Reading a Cofilin Surface: Nanobody Swaps Worked Through One at a Time

How does a small protein hold on to a surface that is part grease and part charge? The target here is fungal cofilin, from a family known for binding and severing actin filaments; the sequence may be one domain of it. The site combines an oily patch, built from Val17, Phe18, Leu21, Phe71 and Leu75, with a strand running from Arg28 to Asp33 whose backbone can pair with a partner. Charged Asp14, Arg28, Asp33 and Lys44 sit close by. A binder must cover the grease without stranding a charge or losing the strand.

The binder is a nanobody, which reaches the target mostly through its three variable loops. Both chains are numbered sequentially as shown. All structures and effects here are computed by a prediction model, not measured, and real binding may differ. Each mutant is built from the best design so far, and replaces it only if it ranks higher.

Target, cofilin: MKTIVVEKSGSEADYSVFEQLLPEQEPRYAVYDFEYDSGEGKRKKICFYSWSPDDAPTRAKMVYASSKSDFRNSLGGSIHAEIQGTDRAEIDYDTVLAKVSKGTAGR

Starting nanobody: QVQLVESGGGLVQPGGSLRLSCAASGSTIRNKPMGWYRQAPGKQRELVAHIFGADFTNYADSVKGRFTISRDNAKNTVYLQMNSLKPEDTAVYYCNEAKAWIFDGDRPTAALPGSWGQGTQVTVSS

1. What happens if a large aromatic ring becomes a small branched side chain? The swap is F103V, in the third loop. Phe103 lies against the target's Tyr29 and Phe71, and its backbone pairs with that of Tyr29. The mutant is predicted to be harmless, ranking about level, so Phe103 stays. Val103 keeps all those contacts, and its backbone adds a hydrogen bond to Tyr64. Probably an oily side chain of either size is enough here.

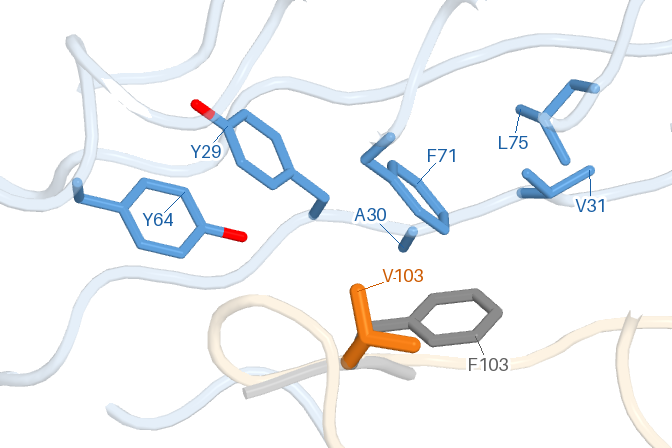
F103V with target residues Tyr29, Ala30, Val31, Tyr64, Phe71 and Leu75; the old side chain is gray, the new one orange and the target blue. Here and below, any dashes link polar atoms that lie close in one sampled model; the discussion ignores those that don't recur across predictions.

2. Does the neighbouring position need its very large ring? In W101F, Trp101 offers a backbone hydrogen bond to the target's Val31, with no notable side-chain packing. The mutant ranks higher and becomes the best design so far. Phe101 keeps the backbone bond. Elsewhere, the binder's Tyr37, Leu47 and Arg107 now touch the target's Val5, Thr3 and Met1, while Lys99 loses a hydrogen bond to the backbone of Asp33. Perhaps the smaller ring lets the binder settle closer.

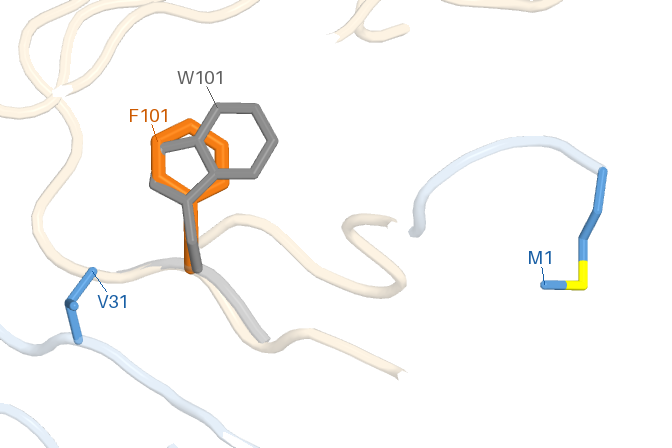
W101F with target residues Met1 and Val31.

3. Can a negative charge be reversed when it faces a positive one? The swap is D104R. Asp104 lies along the target's Arg28 and hydrogen-bonds with Tyr64. Surprisingly for simple charge chemistry, the model expects no real change, and Asp104 is kept. Arg104 still packs along Arg28 despite the like charges, but the bond to Tyr64 is gone. The contacts alone would suggest harm, so they do not explain this result.

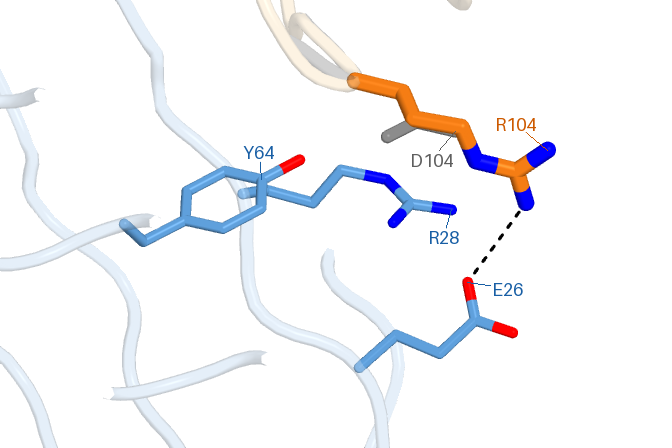
D104R with target residues Glu26, Arg28 and Tyr64.

4. Could a bare spot in the second loop be filled with a ring? In G53Y, Gly53 only grazes the target's Leu75 and Gly77. The modelled interface deteriorates, and the swap is dropped. Tyr53 does gain packing on Leu75 and Gly76, but Asn31 leaves Gly77, Lys32 loses its salt bridge with Asp33, and Tyr37 leaves Val5. The added bulk may push its neighbours out of place.

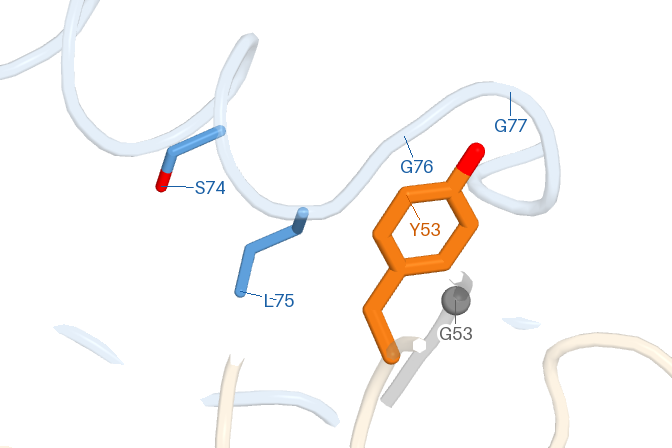
G53Y with target residues Ser74, Leu75, Gly76 and Gly77.

5. What if that spot takes an oily chain instead, while two others change? The swaps are G53L, F56Q and A111G. Gly53 is as before; Phe56 covers the target's Phe71, Ser74 and Leu75; Ala111 pairs through its backbone with Ile4 and Val6. The mutant ranks far lower and is set aside. Leu53 reaches Ile46, Leu75 and Ser78, but Gln56 only brushes Ser74 and Leu75, and Gly111 has no steady contact. Polar Gln is a poor match for grease, though the three effects cannot be separated.

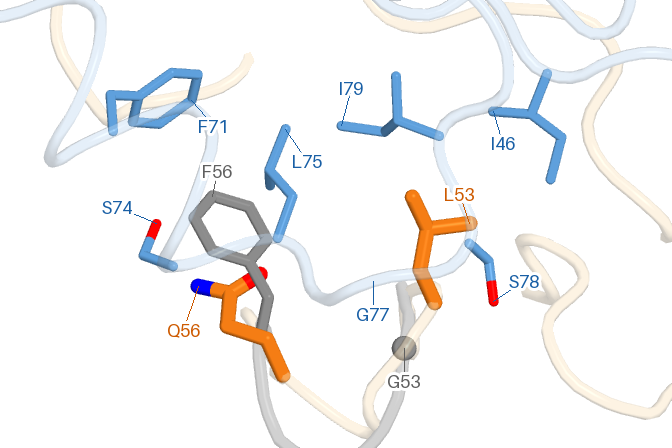
G53L and F56Q with target residues Ile46, Phe71, Ser74, Leu75, Gly77, Ser78 and Ile79.

6. Does the charge reversal fare differently in company? Here D104R joins A54N and L112F. Ala54 has no steady contact, Asp104 sits as in the third mutant, and Leu112 nestles among the target's Val6, Val17, Phe18 and Leu21. The result is again near neutral, and the best design so far stands. Phe112 holds the same four neighbours, Asn54 still touches nothing steadily, and Arg104 again lies along Arg28. An aromatic ring seems to suit this greasy pocket as well as Leu does.

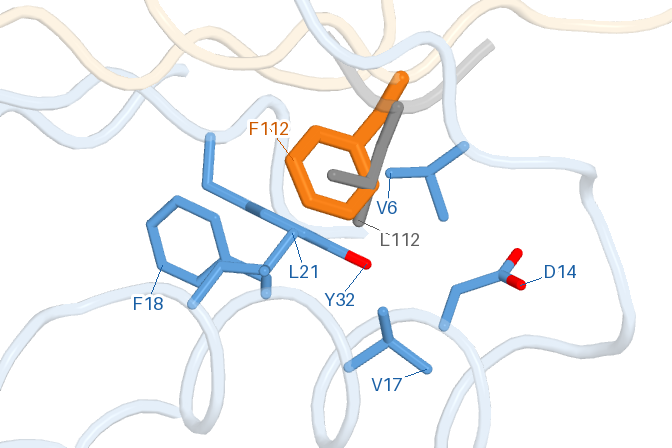
L112F with target residues Val6, Asp14, Val17, Phe18, Leu21 and Tyr32.

7. How small can the side chain at 56 become? F56V trims the ring over Phe71, Ser74 and Leu75, while P113K replaces a proline resting on the target's Val5 and Val6. The pair is predicted to destabilize the complex strongly, and neither swap is kept. Val56 reaches only Ser74, and Lys113 finds no steady partner. Lost oily contact at both places is a likely cause, with the shares unknown.

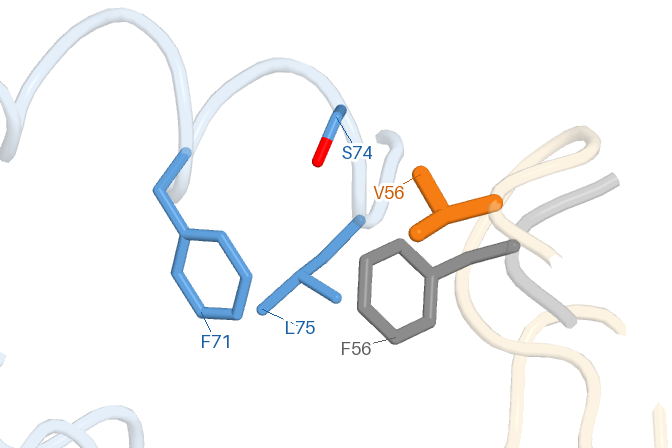
F56V with target residues Phe71, Ser74 and Leu75.

8. Could an acid at 102 exploit nearby Arg28? I102E puts one where Ile102 fills a pocket of Phe18, Leu21, Leu22 and Arg28; P33T also changes a first-loop proline that grazes Ile46. This mutant is much less likely to bind, by the model, so Pro33 and Ile102 remain. The model cannot place either new residue reliably. A charge among so many oily side chains is probably costly, even with Arg28 close, though P33T may contribute.

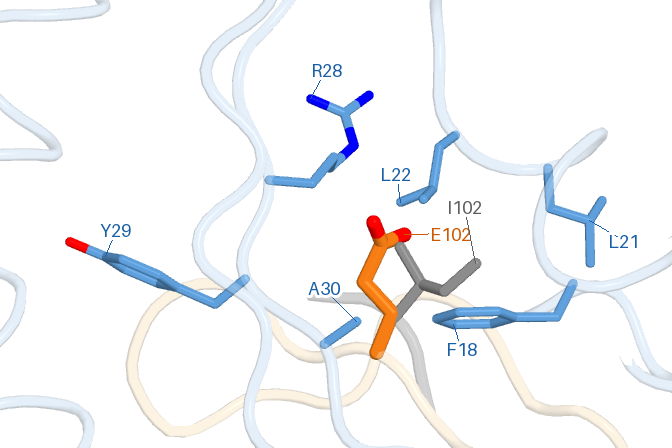
I102E, the variant laid onto the earlier design's pose, with target residues Phe18, Leu21, Leu22, Arg28, Tyr29 and Ala30.

9. Position 103 has already met a smaller oily residue; what about a long, charged one? F103R comes with G53A, at the glycine that grazes Leu75 and Gly77, and Phe103 still rests on Tyr29 and Phe71. The pair is predicted to be very harmful and is rejected. Arg103 keeps its backbone bond and touches Phe71, but no longer packs on Tyr29. The whole pose shifts, and new contacts elsewhere do not rescue it. A charge probably fits this oily spot badly, though G53A is not ruled out.

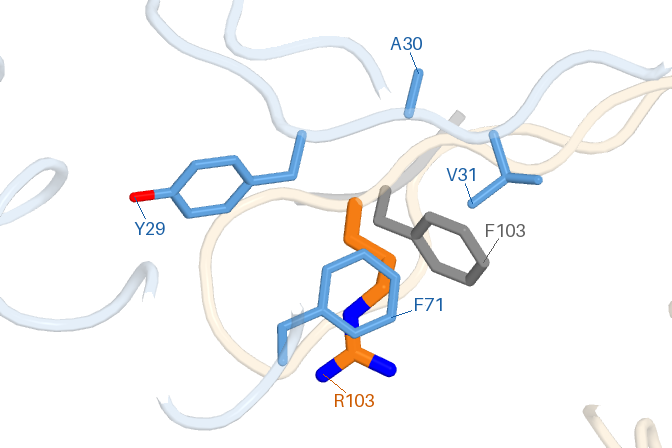
F103R with target residues Tyr29, Ala30, Val31 and Phe71.

10. Is one carbon at 102 worth anything? I102V shortens the side chain lying among Phe18, Leu21, Leu22 and Arg28. The mutant ranks about even, so Ile102 stays for now. Val102 touches the same four residues, while Asn31 loses Gly77. The two side chains are alike in shape and oiliness, which likely explains the small effect.

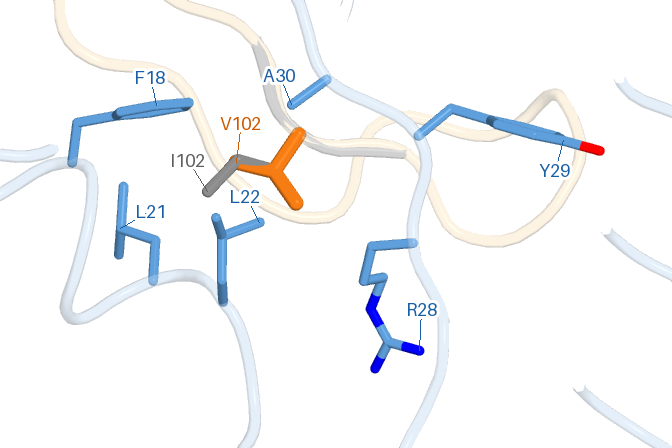
I102V with target residues Phe18, Leu21, Leu22, Arg28, Tyr29 and Ala30.

11. Do three swaps towards larger or oilier chains help? They are N31M, F101Y and D104Y. Asn31 packs on Gly77 and hydrogen-bonds with Ser78, Phe101 holds Val31 by its backbone, and Asp104 contacts Arg28 and Tyr64. The mutant ranks lower and goes no further. Met31 meets only Ser78, Tyr101 keeps its backbone bond, and Tyr104 keeps Arg28 but loses Tyr64. Fewer polar contacts may matter, but no single swap can be blamed.

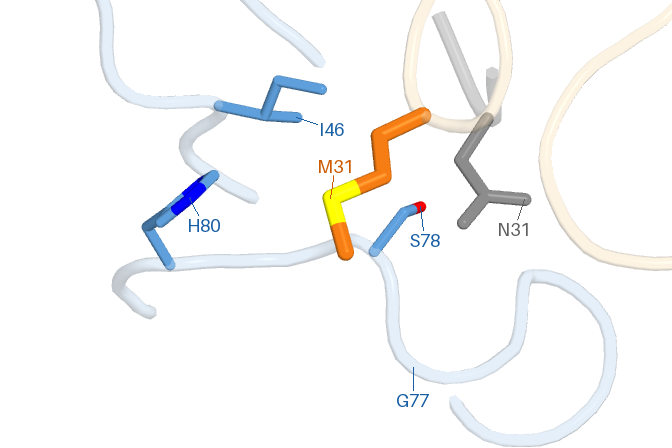
N31M with target residues Ile46, Gly77, Ser78 and His80.

12. What if F101Y returns with a different partner, D104V? The old contacts are the same: Phe101 with the backbone of Val31, Asp104 with Arg28 and Tyr64. This pair, too, is predicted to be harmful, and the best design so far is unchanged. Tyr101 holds its backbone bond and Val104 stays on Arg28, but the framework contacts of Tyr37 and Leu47 vanish. F101Y is common to both lower-ranked mutants, which raises suspicion without proving anything.

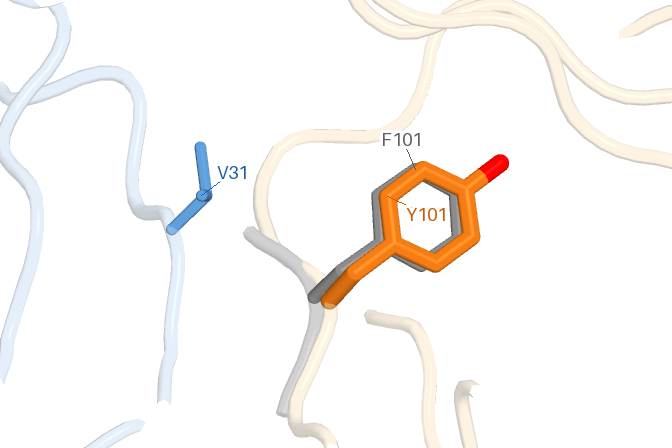
F101Y with target residue Val31.

13. What does F52I do alongside D104R and L112F? Phe52 spreads over the target's Val31, Ile46, Leu75, Gly77 and Ile79; Asp104 and Leu112 sit as before. The modelled interface improves, and all three swaps are carried forward. Ile52 keeps only Leu75, Arg104 lies along Arg28, and Phe112 holds its pocket. Pro33 gains Ile46 and Phe101 gains Val31. Since D104R and L112F were neutral alongside A54N, F52I may matter, but its own lost contacts do not show why.

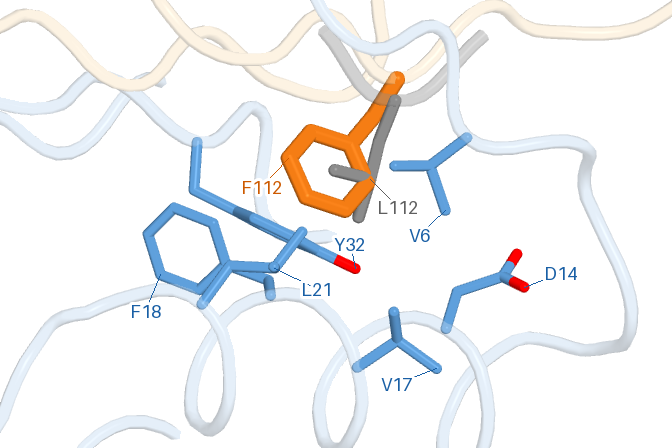
L112F with target residues Val6, Asp14, Val17, Phe18, Leu21 and Tyr32.

14. Can Ala111 accept a small polar group? In A111S, the residue being replaced pairs by backbone with Ile4 and Val6. The swap is predicted to make little difference, and Ala111 is retained. Ser111 keeps both backbone bonds, while Asp61 loses a hydrogen bond to the backbone of Met1. The two side chains are close in size, so little is disturbed.

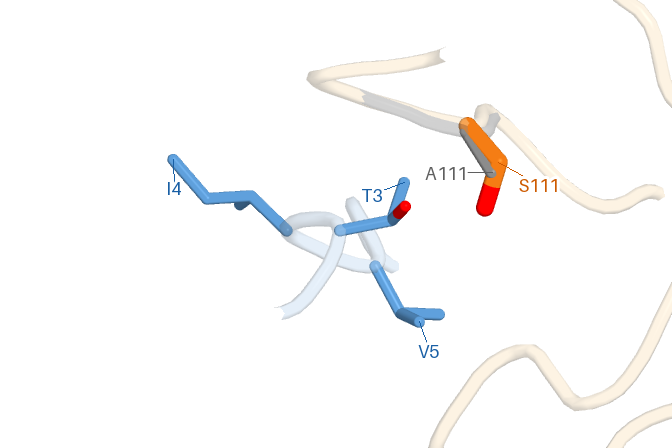
A111S with target residues Thr3, Ile4 and Val5.

15. Should the ring at 52 come back? I52F restores it, with T109V and A110G. Ile52 packs on Leu75, Thr109 pairs by backbone with Ile4, and Ala110 grazes Thr3, Ile4 and Leu21. The mutant is less likely to bind, by the model, and Ile52 stays. Phe52 regains Val31, Ile46, Leu75 and Ile79, yet Val109 loses its backbone bond and Gly110 touches nothing steadily. That lost bond is one plausible cause among three swaps.

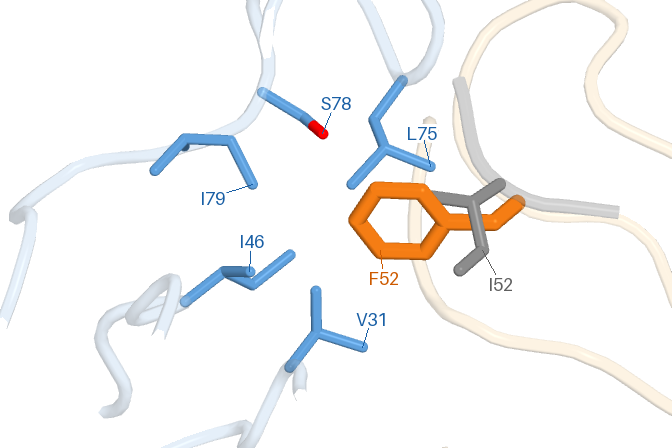
I52F with target residues Val31, Ile46, Leu75, Ser78 and Ile79.

16. Serine fits at 111, so would a big ring? A111F tests it alone, against the same backbone bonds to Ile4 and Val6. The complex is predicted to be strongly destabilized, and Ala111 stays. Phe111 keeps both bonds and even packs on Val5, but Pro33 leaves Ile46, Tyr37 leaves Val5, and Phe101 leaves Val31. Sheer size is the likely problem.

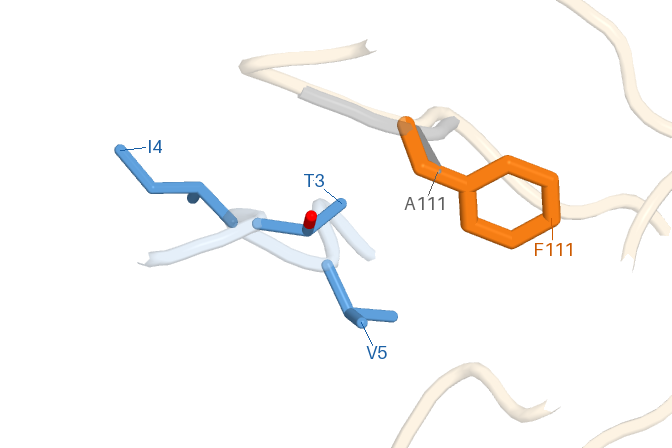
A111F with target residues Thr3, Ile4 and Val5.

17. Can I102V do more in this newer background, paired with N31E? Asn31 now barely grazes Ser78, and Ile102 sits among Phe18, Leu21, Leu22 and Arg28. The pair is predicted to be helpful and becomes the best design so far. Glu31 packs on Ser78, and Val102 keeps all but Phe18. Ile52 gains Val31, Ala110 gains Leu21 and Phe112 gains Asp14, though some framework contacts go. These gains may outweigh the losses, but the two swaps cannot be credited separately.

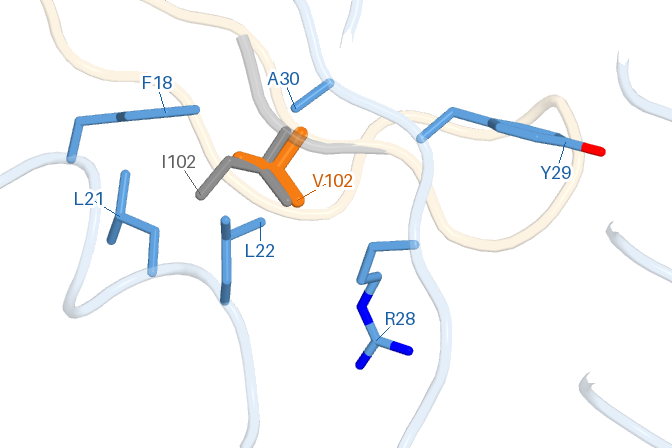
I102V with target residues Phe18, Leu21, Leu22, Arg28, Tyr29 and Ala30.

18. Is it the ring at 56 that matters, or just its oiliness? F56L, made alone, removes the ring over Phe71, Ser74 and Leu75 but stays greasy. The mutant ranks lower, and Phe56 is kept. Leu56 still meets Ser74 and Leu75 but loses Phe71, and Ile52 leaves Val31. A flat aromatic probably covers this patch better than a smaller chain.

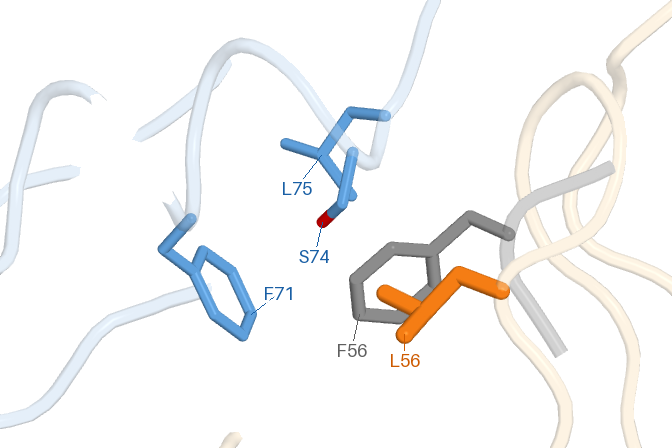
F56L with target residues Phe71, Ser74 and Leu75.

The best design overall is therefore the N31E and I102V mutant, which also carries W101F, F52I, D104R and L112F. It ranks far above the starting nanobody, by the model.

Final nanobody: QVQLVESGGGLVQPGGSLRLSCAASGSTIREKPMGWYRQAPGKQRELVAHIIGADFTNYADSVKGRFTISRDNAKNTVYLQMNSLKPEDTAVYYCNEAKAFVFRGDRPTAAFPGSWGQGTQVTVSS

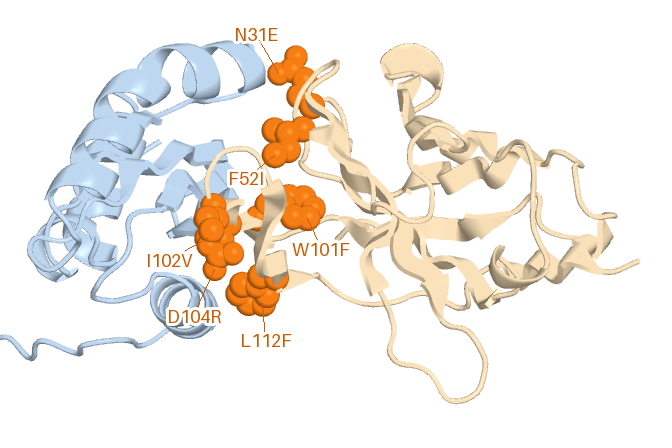
The whole final complex, with the target pale blue, the binder pale orange and the side chains that differ from the start shown as orange spheres.

What does this target want from a binder? The predictions favor a third loop that pairs with the strand through the backbones of Lys99, Phe101 and Phe103, which meet Asp33, Val31 and Tyr29. Around that pairing, they favor oily side chains of fitted size. Position 102 takes Ile or Val, and 103 takes Phe or Val; the mutants with a charge at either place rank far lower, though each carried a second swap. Position 112 accepts Leu or Phe. Position 56 wants Phe: Leu alone ranks lower, and Val and Gln appear only in mutants that fare much worse.

Size has limits. Phe is preferred to Trp at 101, while Tyr there appears only in lower-ranked combinations. Position 111 should stay small, as Ala or Ser, and Gly53 is best left alone, since Tyr there is harmful and no mutant with Leu or Ala does well. Ile at 52 and Glu at 31 look promising, but both arrived in company.

Charge is subtler. In the final model, Lys32 pairs with Asp33, Lys99 with Asp14, and Glu97 with Lys44; these are sensible to keep, though none was swapped. Position 104 tolerates Arg beside Arg28, for reasons the contacts do not reveal. The things to avoid are charge buried in the grease, bulk where the fit is tight, and trimming the ring that covers Phe71.